# Antibody contacts on a charged and partly nonpolar protein surface

A surface that mixes charges, exposed backbone and nonpolar side chains poses a matching problem: any polar group that a binder buries loses its water and needs a new partner. Here the surface belongs to a DNA-binding transcriptional regulator from Enterobacteriaceae, possibly a single domain of it, and the binder is an antibody Fv. Every structure and binding outcome below is computed, with none measured.

Target sequence: MQLIGHNSYEQIRATLLSMIDWNEELRSRIGVMNYIHQRTRISRSVVAEVLAALRKGGYIEMNKGKLVAINRLPSEY

Starting design: VH: EVKLLESGGGLVQPGGSLKLSCAASGFTFSSSAMNWVRQAPGKGLEWIGEIFRGNDQTNYTPSLKDKFIISRDNAKNTLYLQMIKVRSEDTALYYCVRSKNYYYPFGSWGQGTLVTVSA VL: QAVVTQESALTTSPGETVTLTCRSSTGAVSEGQGANWVQEKPDHLFTGLIGGTSKRVPGVPARFSGSLIGDKAALTITGAQTEDEAIYFCALDYGKHWVFGGGTKLTVL

Predicted structure:
Amino acid sequence: MQLIGHNSYEQIRATLLSMIDWNEELRSRIGVMNYIHQRTRISRSVVAEVLAALRKGGYIEMNKGKLVAINRLPSEY
Amino acid sequence: EVKLLESGGGLVQPGGSLKLSCAASGFTFSSSAMNWVRQAPGKGLEWIGEIFRGNDQTNYTPSLKDKFIISRDNAKNTLYLQMIKVRSEDTALYYCVRSKNYYYPFGSWGQGTLVTVSA
Amino acid sequence: QAVVTQESALTTSPGETVTLTCRSSTGAVSEGQGANWVQEKPDHLFTGLIGGTSKRVPGVPARFSGSLIGDKAALTITGAQTEDEAIYFCALDYGKHWVFGGGTKLTVL
């Protein structure tokens, strides 16, 4: 388990929320990991770890790297 | 269009059990997180808990965790609330509430079913 | 155990602007708590108005708006109408559970 700073998680969280506001057509075409990396400059390995934890907990759903839904986003990692 | 119909309420003695149902229609039930909320007579709203879409994970108000079990049957489009060892303070209208998405967890409400706990 | 506090009652008049507030016992209300506002009319008719602090539920009149003001979440009705007489509940997310406020009875005279 890598150390995930509060600021890093907050940035990933904010980016996920901005993506869920997109229309579904656009959201289905943009890779979540790439987009978060580009917007936050957080390393791909840290982004992948956070996304995997959120998926395992059922907080988000992804399909083929695309964001499908958010059930809940914890305020802290 | 979105319809939520609670049932199974009624008179129950303290210490008893009761299972409430919520029949859902007008939306893809399996694609929505769901909530139970109650309102005691003359009182405000109390969130009981939720059940996620996808993996059926549940969360509860901490003080209510051991009193209620939320479950769902996606094949029957039905949400359930199992009440355990009820007490007089559990007398309330119990509402089935549909989450539309992340921002609107309380988007659609049923009319409620009344549970009365008396000796 | 977190407590969410709202004004118990407010009175306004048609055409006036009124603001209802929602305070958290744990500190300043944040955007992450996703403040929700729900309207109750007789008989137990509940309608979601605002979610995510400021996002109006589709179909809700534009006179309803949500925001953070100081340390509180707020619901503002700009140009109140007689049909806005109702009880208004806020709810805040505390990570794994929601807590409703006690509700504000709004009277429009």

Numbering is sequential along each chain. Antibody residues are marked heavy or light, and unmarked residues belong to the target.

In the starting model, heavy E50 and light D93 form salt bridges with R72, while heavy F52 lies against the loops around it. Heavy R53 pairs with E61, and heavy Y102 and Y103 reach the helix bearing L17. Each variant is built on and compared with the template, the best design so far.

## CDR-H2 and the light-chain loops

Heavy R53→L + heavy N55→D alters two CDR-H2 residues. The arginine pairs with E61, contacts A69 and hydrogen-bonds through its backbone to N71, while the asparagine skirts G57 and G58. Predicted affinity decreases, and the template stands. The model cannot place this variant reliably, perhaps because a positive charge is removed and a negative one added near acidic E61.

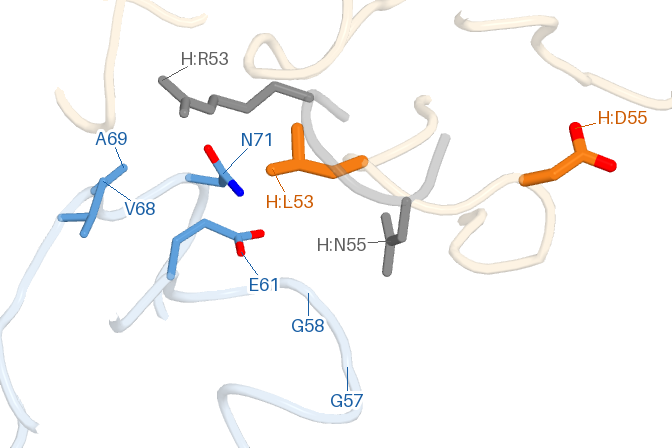
Heavy R53→L + heavy N55→D near G57, G58, E61, A69 and N71, with old side chains gray, new ones orange and target residues blue. Dashes in these pictures mark polar contacts in a single prediction; the description keeps to bonds found in a majority of the models.

In heavy G54→R + light G32→L, two glycines that only graze E61 and R13, respectively, gain side chains. The pair is predicted to improve binding and becomes the template. The leucine settles against E10, R13 and S75, whereas the arginine remains marginal to E61. Elsewhere, heavy N59 gains a hydrogen bond to Y59. Added contact area may help, though neither mutation is tested alone.

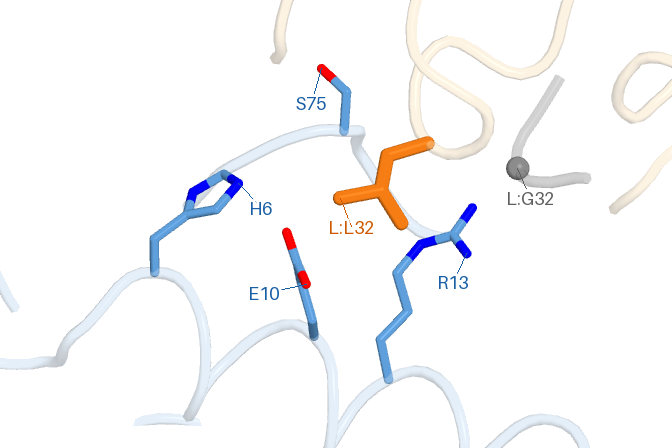
Light G32→L beside H6, E10, R13 and S75.

Heavy R53→I + light D93→N replaces an arginine now resting against E61 and an aspartate that pairs with R72 and hydrogen-bonds to S75. Predicted affinity falls sharply, so neither is kept. No dependable arrangement of the complex emerges. Asparagine preserves aspartate's shape without its charge, and the loss of charge complementarity at both sites is a plausible cause.

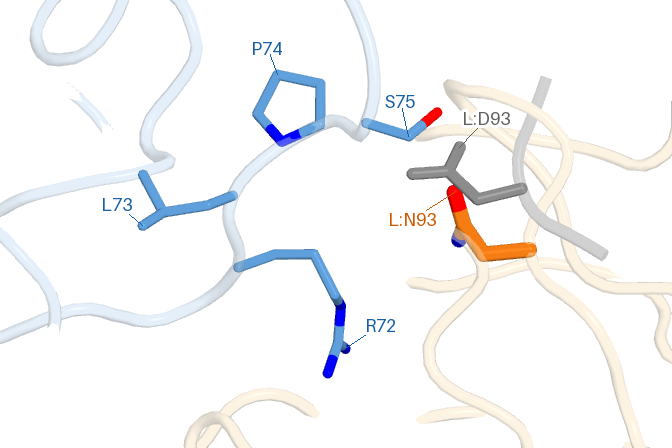
Light D93→N beside R72, L73, P74 and S75.

Next comes heavy F52→W + light K96→F. The phenylalanine lies against G58, Y59, N71 and R72, and the CDR-L3 lysine brushes Y59 and R72. This variant is less likely to bind, by the model, and is set aside. Tryptophan keeps the same partners and light F96 meets Y59, but heavy N59 loses its hydrogen bond to that tyrosine. The bulkier rings may crowd it.

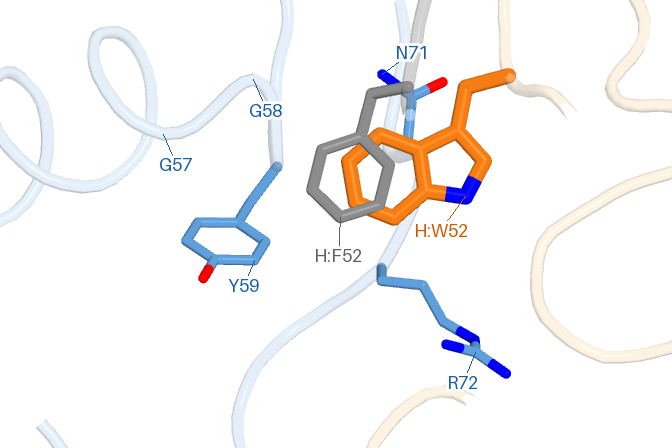
Heavy F52→W beside G58, Y59, N71 and R72.

Light L32→G + light Y94→R removes the leucine contacting E10, R13 and S75 and replaces a tyrosine at the fringe of S75 and E76. Predicted affinity is about the same, and the template stays. The glycine backbone hydrogen-bonds to R13, while the arginine remains peripheral. That bond may offset the lost packing, so the leucine appears dispensable in this setting.

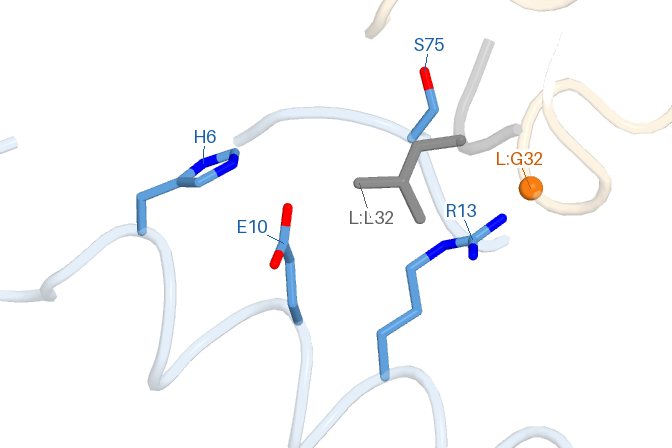
Light L32→G beside H6, E10, R13 and S75.

Heavy R54→S + light L32→K changes the same leucine along with the arginine grazing E61. Predicted binding holds roughly level, leaving the template in place. The antibody shifts, the serine has no persistent partner, and the lysine keeps only S75. Heavy F52 leaves G58 and Y59, but heavy Q57 gains a hydrogen bond to E61, suggesting an exchange of comparable contacts.

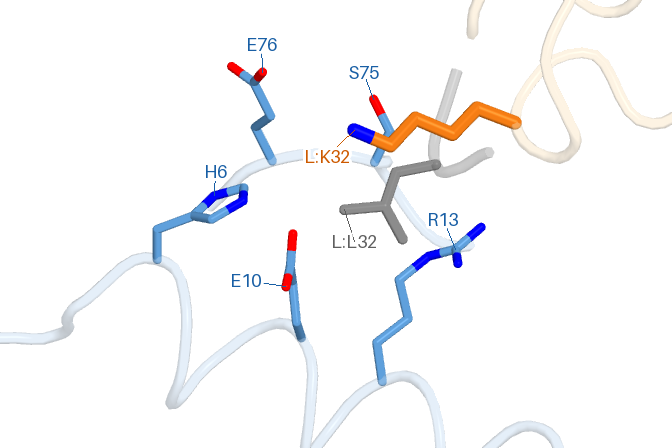
Light L32→K beside E10, R13, S75 and E76.

## The loop around Y59 and the patch around L17

Heavy Q57→R + light K96→H replaces a glutamine resting on G58 and the lysine that brushes Y59 and R72. Predicted affinity rises markedly, and both mutations enter the template. The arginine hydrogen-bonds to the G57 backbone, and the histidine hydrogen-bonds to Y59 while lying against it and P74. A long donor plausibly suits exposed backbone, and a compact polar ring can both pack and bond, but their shares of the gain are unresolved.

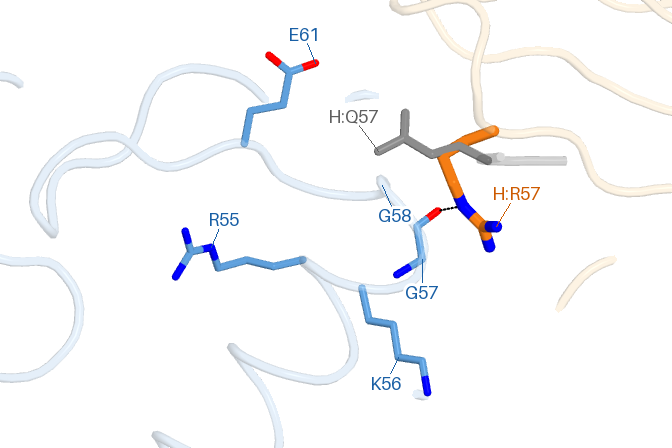
Heavy Q57→R beside K56, G57, G58 and E61.

In heavy Y102→E + light W98→V, the outgoing CDR-H3 tyrosine covers L17, I20 and I70 and hydrogen-bonds to D21, while the tryptophan flanks R72. The combination is expected to reduce affinity and is dropped. Glutamate finds a salt bridge with R13 and the backbone of L73, but valine has no lasting target contact, and heavy F52 also leaves R72. Losing the aromatic cover of R72 may outweigh the new ion pair.

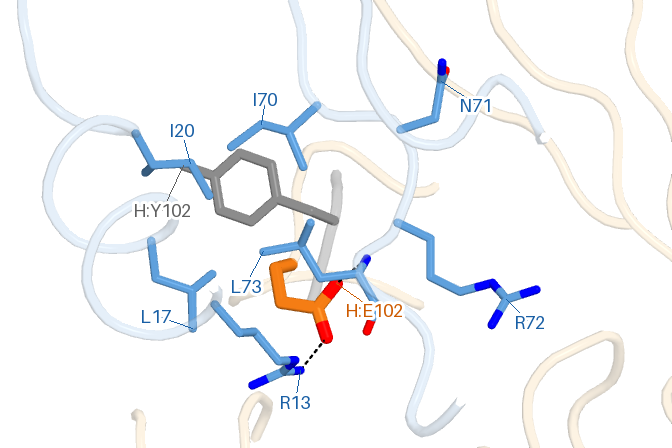
Heavy Y102→E among R13, L17, I20, I70 and L73.

Heavy F52→M + light H96→K exchanges the ring spanning G58, Y59, N71 and R72 and the histidine at Y59 and P74 for flexible chains. Predicted affinity falls, and the template is retained. Methionine misses N71, and lysine contacts Y77 instead, giving up the Y59 hydrogen bond. Rings probably fit these loops more closely.

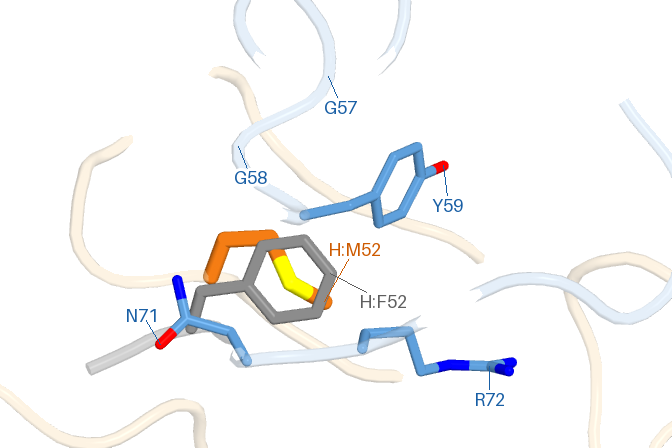
Heavy F52→M beside G58, Y59, N71 and R72.

Heavy N59→D + light L32→I makes two conservative substitutions, at the asparagine bonded to Y59 and the leucine now touching Y9, E10, R13 and S75. They are predicted to impair binding severely and are not adopted. The model yields no trustworthy placement, so contacts cannot explain the loss. Either the new charge or isoleucine's branching near the backbone could be responsible.

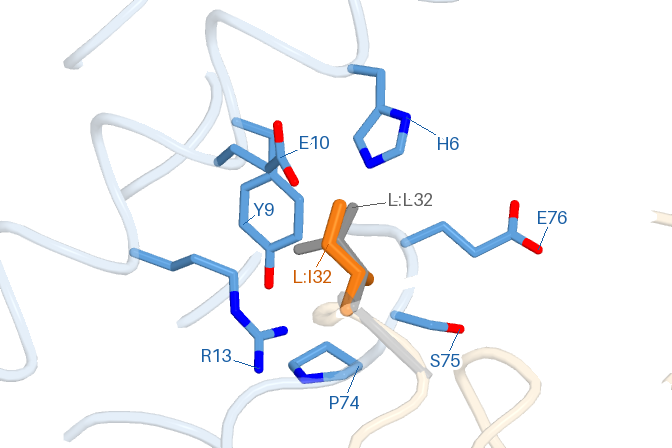
Light L32→I near Y9, E10, R13 and S75, with the variant laid onto the template's pose.

With heavy Y102→D + light E31→Y, the mutations fall on the tyrosine at L17, I20, D21 and I70 and on a glutamate that scarcely reaches E10. Predicted affinity decreases steeply, and the template carries on. The aspartate sits against I20 and I70, while the new tyrosine only skims R13. A carboxylate among nonpolar side chains and near acidic D21 probably sheds water without compensation.

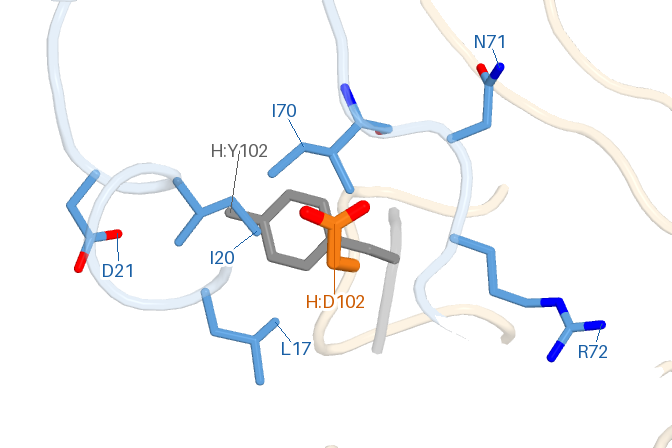
Heavy Y102→D among L17, I20, D21 and I70.

## The surroundings of R72, E61 and R13

Heavy F52→W + light L32→D enlarges the ring beside Y59 and R72 and puts an acid in place of the leucine at Y9, E10, R13 and S75. By the model, this variant is far less likely to bind, and it is discarded. Tryptophan retains the ring's partners, but aspartate makes only glancing contact with R13. The antibody shifts, and heavy R54 loses a salt bridge with E61. Repulsion from E10 may compound the effect of the larger ring.

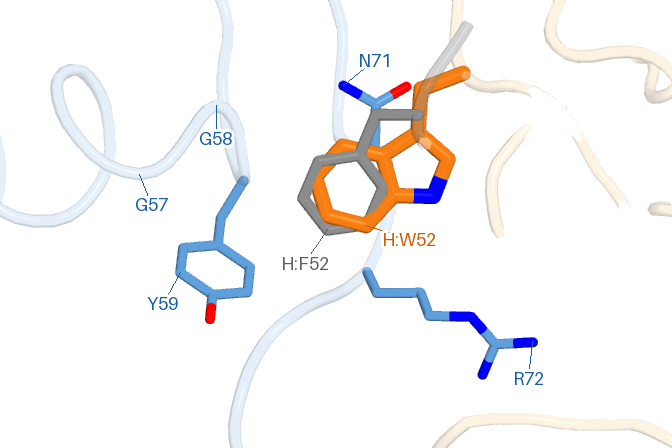
Heavy F52→W beside G57, G58, Y59, N71 and R72.

Heavy R54→H + heavy R57→S removes the arginines that pair with E61 and bond to the G57 backbone, respectively. This is predicted to impair binding, so the template keeps both. Histidine hydrogen-bonds to E61, serine hardly reaches G57 and G58, and heavy R53 also loses its salt bridge with E61. Weaker charge pairing may contribute.

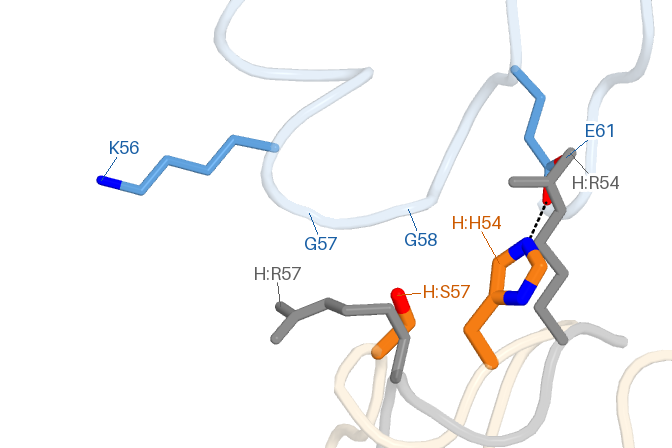
Heavy R57→S + heavy R54→H beside K56, G57, G58 and E61.

Heavy Y102→L + light D93→E replaces the tyrosine on the L17 patch and lengthens the acid that engages R72 and S75. Predicted affinity falls substantially, and neither is carried forward. Leucine keeps the nonpolar contacts but cannot bond to D21. Glutamate still pairs with R72, although its backbone no longer bonds to S75. So much survives that the contacts explain the loss poorly, though the longer acid may strain CDR-L3.

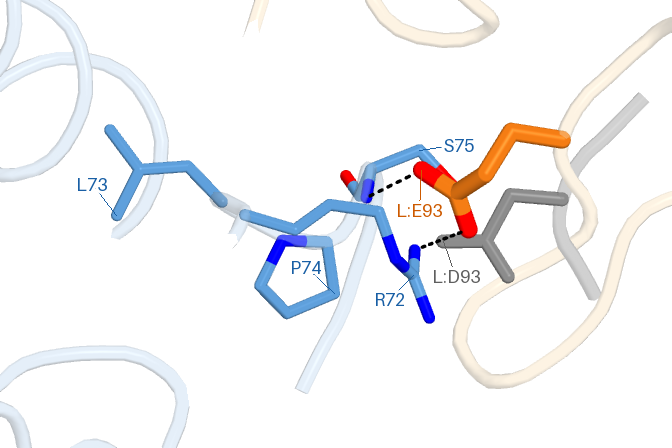
Light D93→E beside R72, L73, P74 and S75.

Heavy F52→Y + light L32→Y introduces tyrosines for the phenylalanine at G58, Y59, N71 and R72 and the leucine at Y9, E10, R13 and S75. The pair is expected to reduce affinity, and the template is unchanged. In a shifted complex, heavy Y52 hydrogen-bonds to R72 but leaves G58 and Y59, while light Y32 keeps only R13 and S75. The larger side chains may not fit the earlier arrangement.

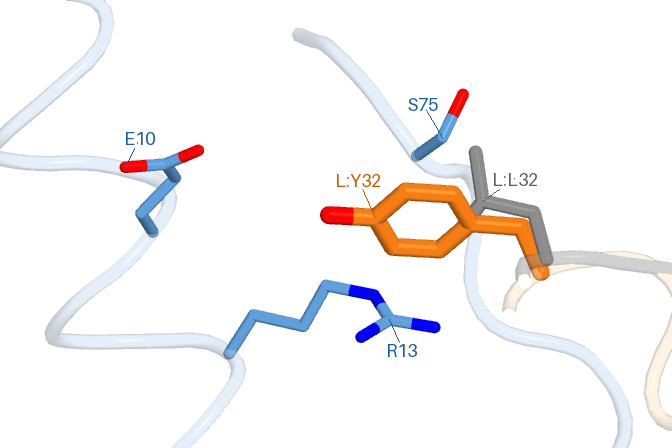
Light L32→Y near E10, R13 and S75, with the template laid onto the new pose.

Heavy R57→T + heavy Y102→A shortens the arginine bonded to G57 and the tyrosine covering the L17 patch. Predicted affinity is essentially unchanged, and the template remains. Both new residues make only faint contact, and heavy R53 loses its salt bridge, while heavy Y103 gains contact with I20. The contacts do not explain this tolerance, but neither long side chain appears indispensable.

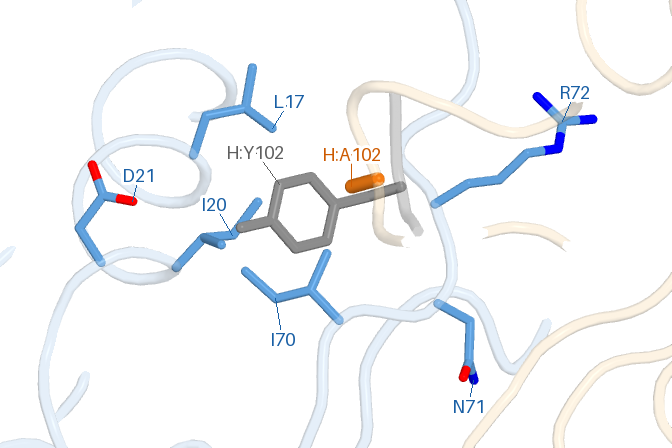
Heavy Y102→A among L17, I20, D21 and I70.

Heavy R54→G + light G34→D removes an arginine paired with E61 and adds an acid at a CDR-L1 glycine with no stable target contact. Predicted affinity increases, making this variant the template. The aspartate forms a salt bridge with R13. Glycine scarcely reaches E61, but heavy N55 now hydrogen-bonds to E61 and the G58 backbone. The new ion pair and a resettled CDR-H2 may both contribute.

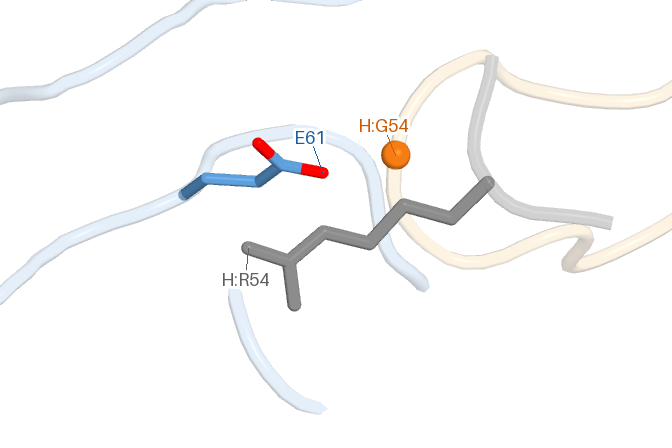
Heavy R54→G beside E61.

## The resulting interface

This last template is the best design overall, with a confidently modelled interface and much higher predicted affinity than the start. It carries heavy Q57→R + light G32→L + light G34→D + light K96→H, with heavy position 54 back at glycine.

Final design: VH: EVKLLESGGGLVQPGGSLKLSCAASGFTFSSSAMNWVRQAPGKGLEWIGEIFRGNDRTNYTPSLKDKFIISRDNAKNTLYLQMIKVRSEDTALYYCVRSKNYYYPFGSWGQGTLVTVSA VL: QAVVTQESALTTSPGETVTLTCRSSTGAVSELQDANWVQEKPDHLFTGLIGGTSKRVPGVPARFSGSLIGDKAALTITGAQTEDEAIYFCALDYGHHWVFGGGTKLTVL

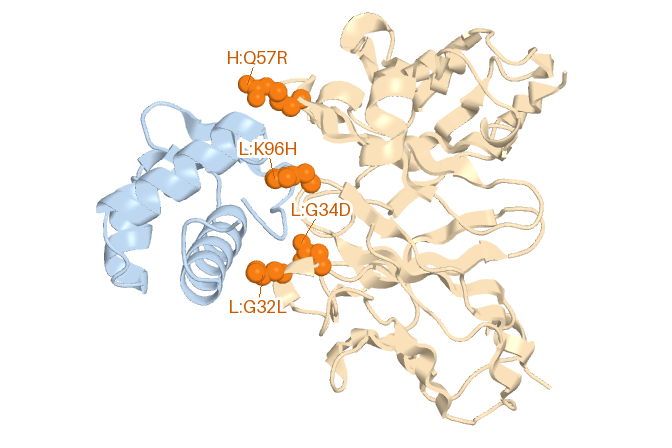
The whole final complex, with the target pale blue, the binder pale orange and side chains that differ from the start as orange spheres.

Because the mutations come in pairs, preferences at single positions remain inferences. The predictions favor enclosing R72 with the acids heavy E50 and light D93 and the aromatics heavy F52 and light W98. Along the neighboring loop and strand, they favor heavy R53 opposite E61 and polar partners for Y59 at heavy N59 and light H96. Heavy R57 suits the exposed backbone, although it seems replaceable.

On the helix, the predictions favor an acid at light position 34 facing R13 and uncharged residues against the L17 patch, supplied here by heavy Y102 and Y103. Leucine fits light position 32, though glycine and lysine appear in variants with little predicted change, and heavy position 54 needs no side chain.

The predictions argue against acids at heavy positions 59 and 102 or light position 32, nonpolar replacements for heavy R53, neutralizing or lengthening light D93, and exchanging heavy F52 for a larger ring or a flexible chain.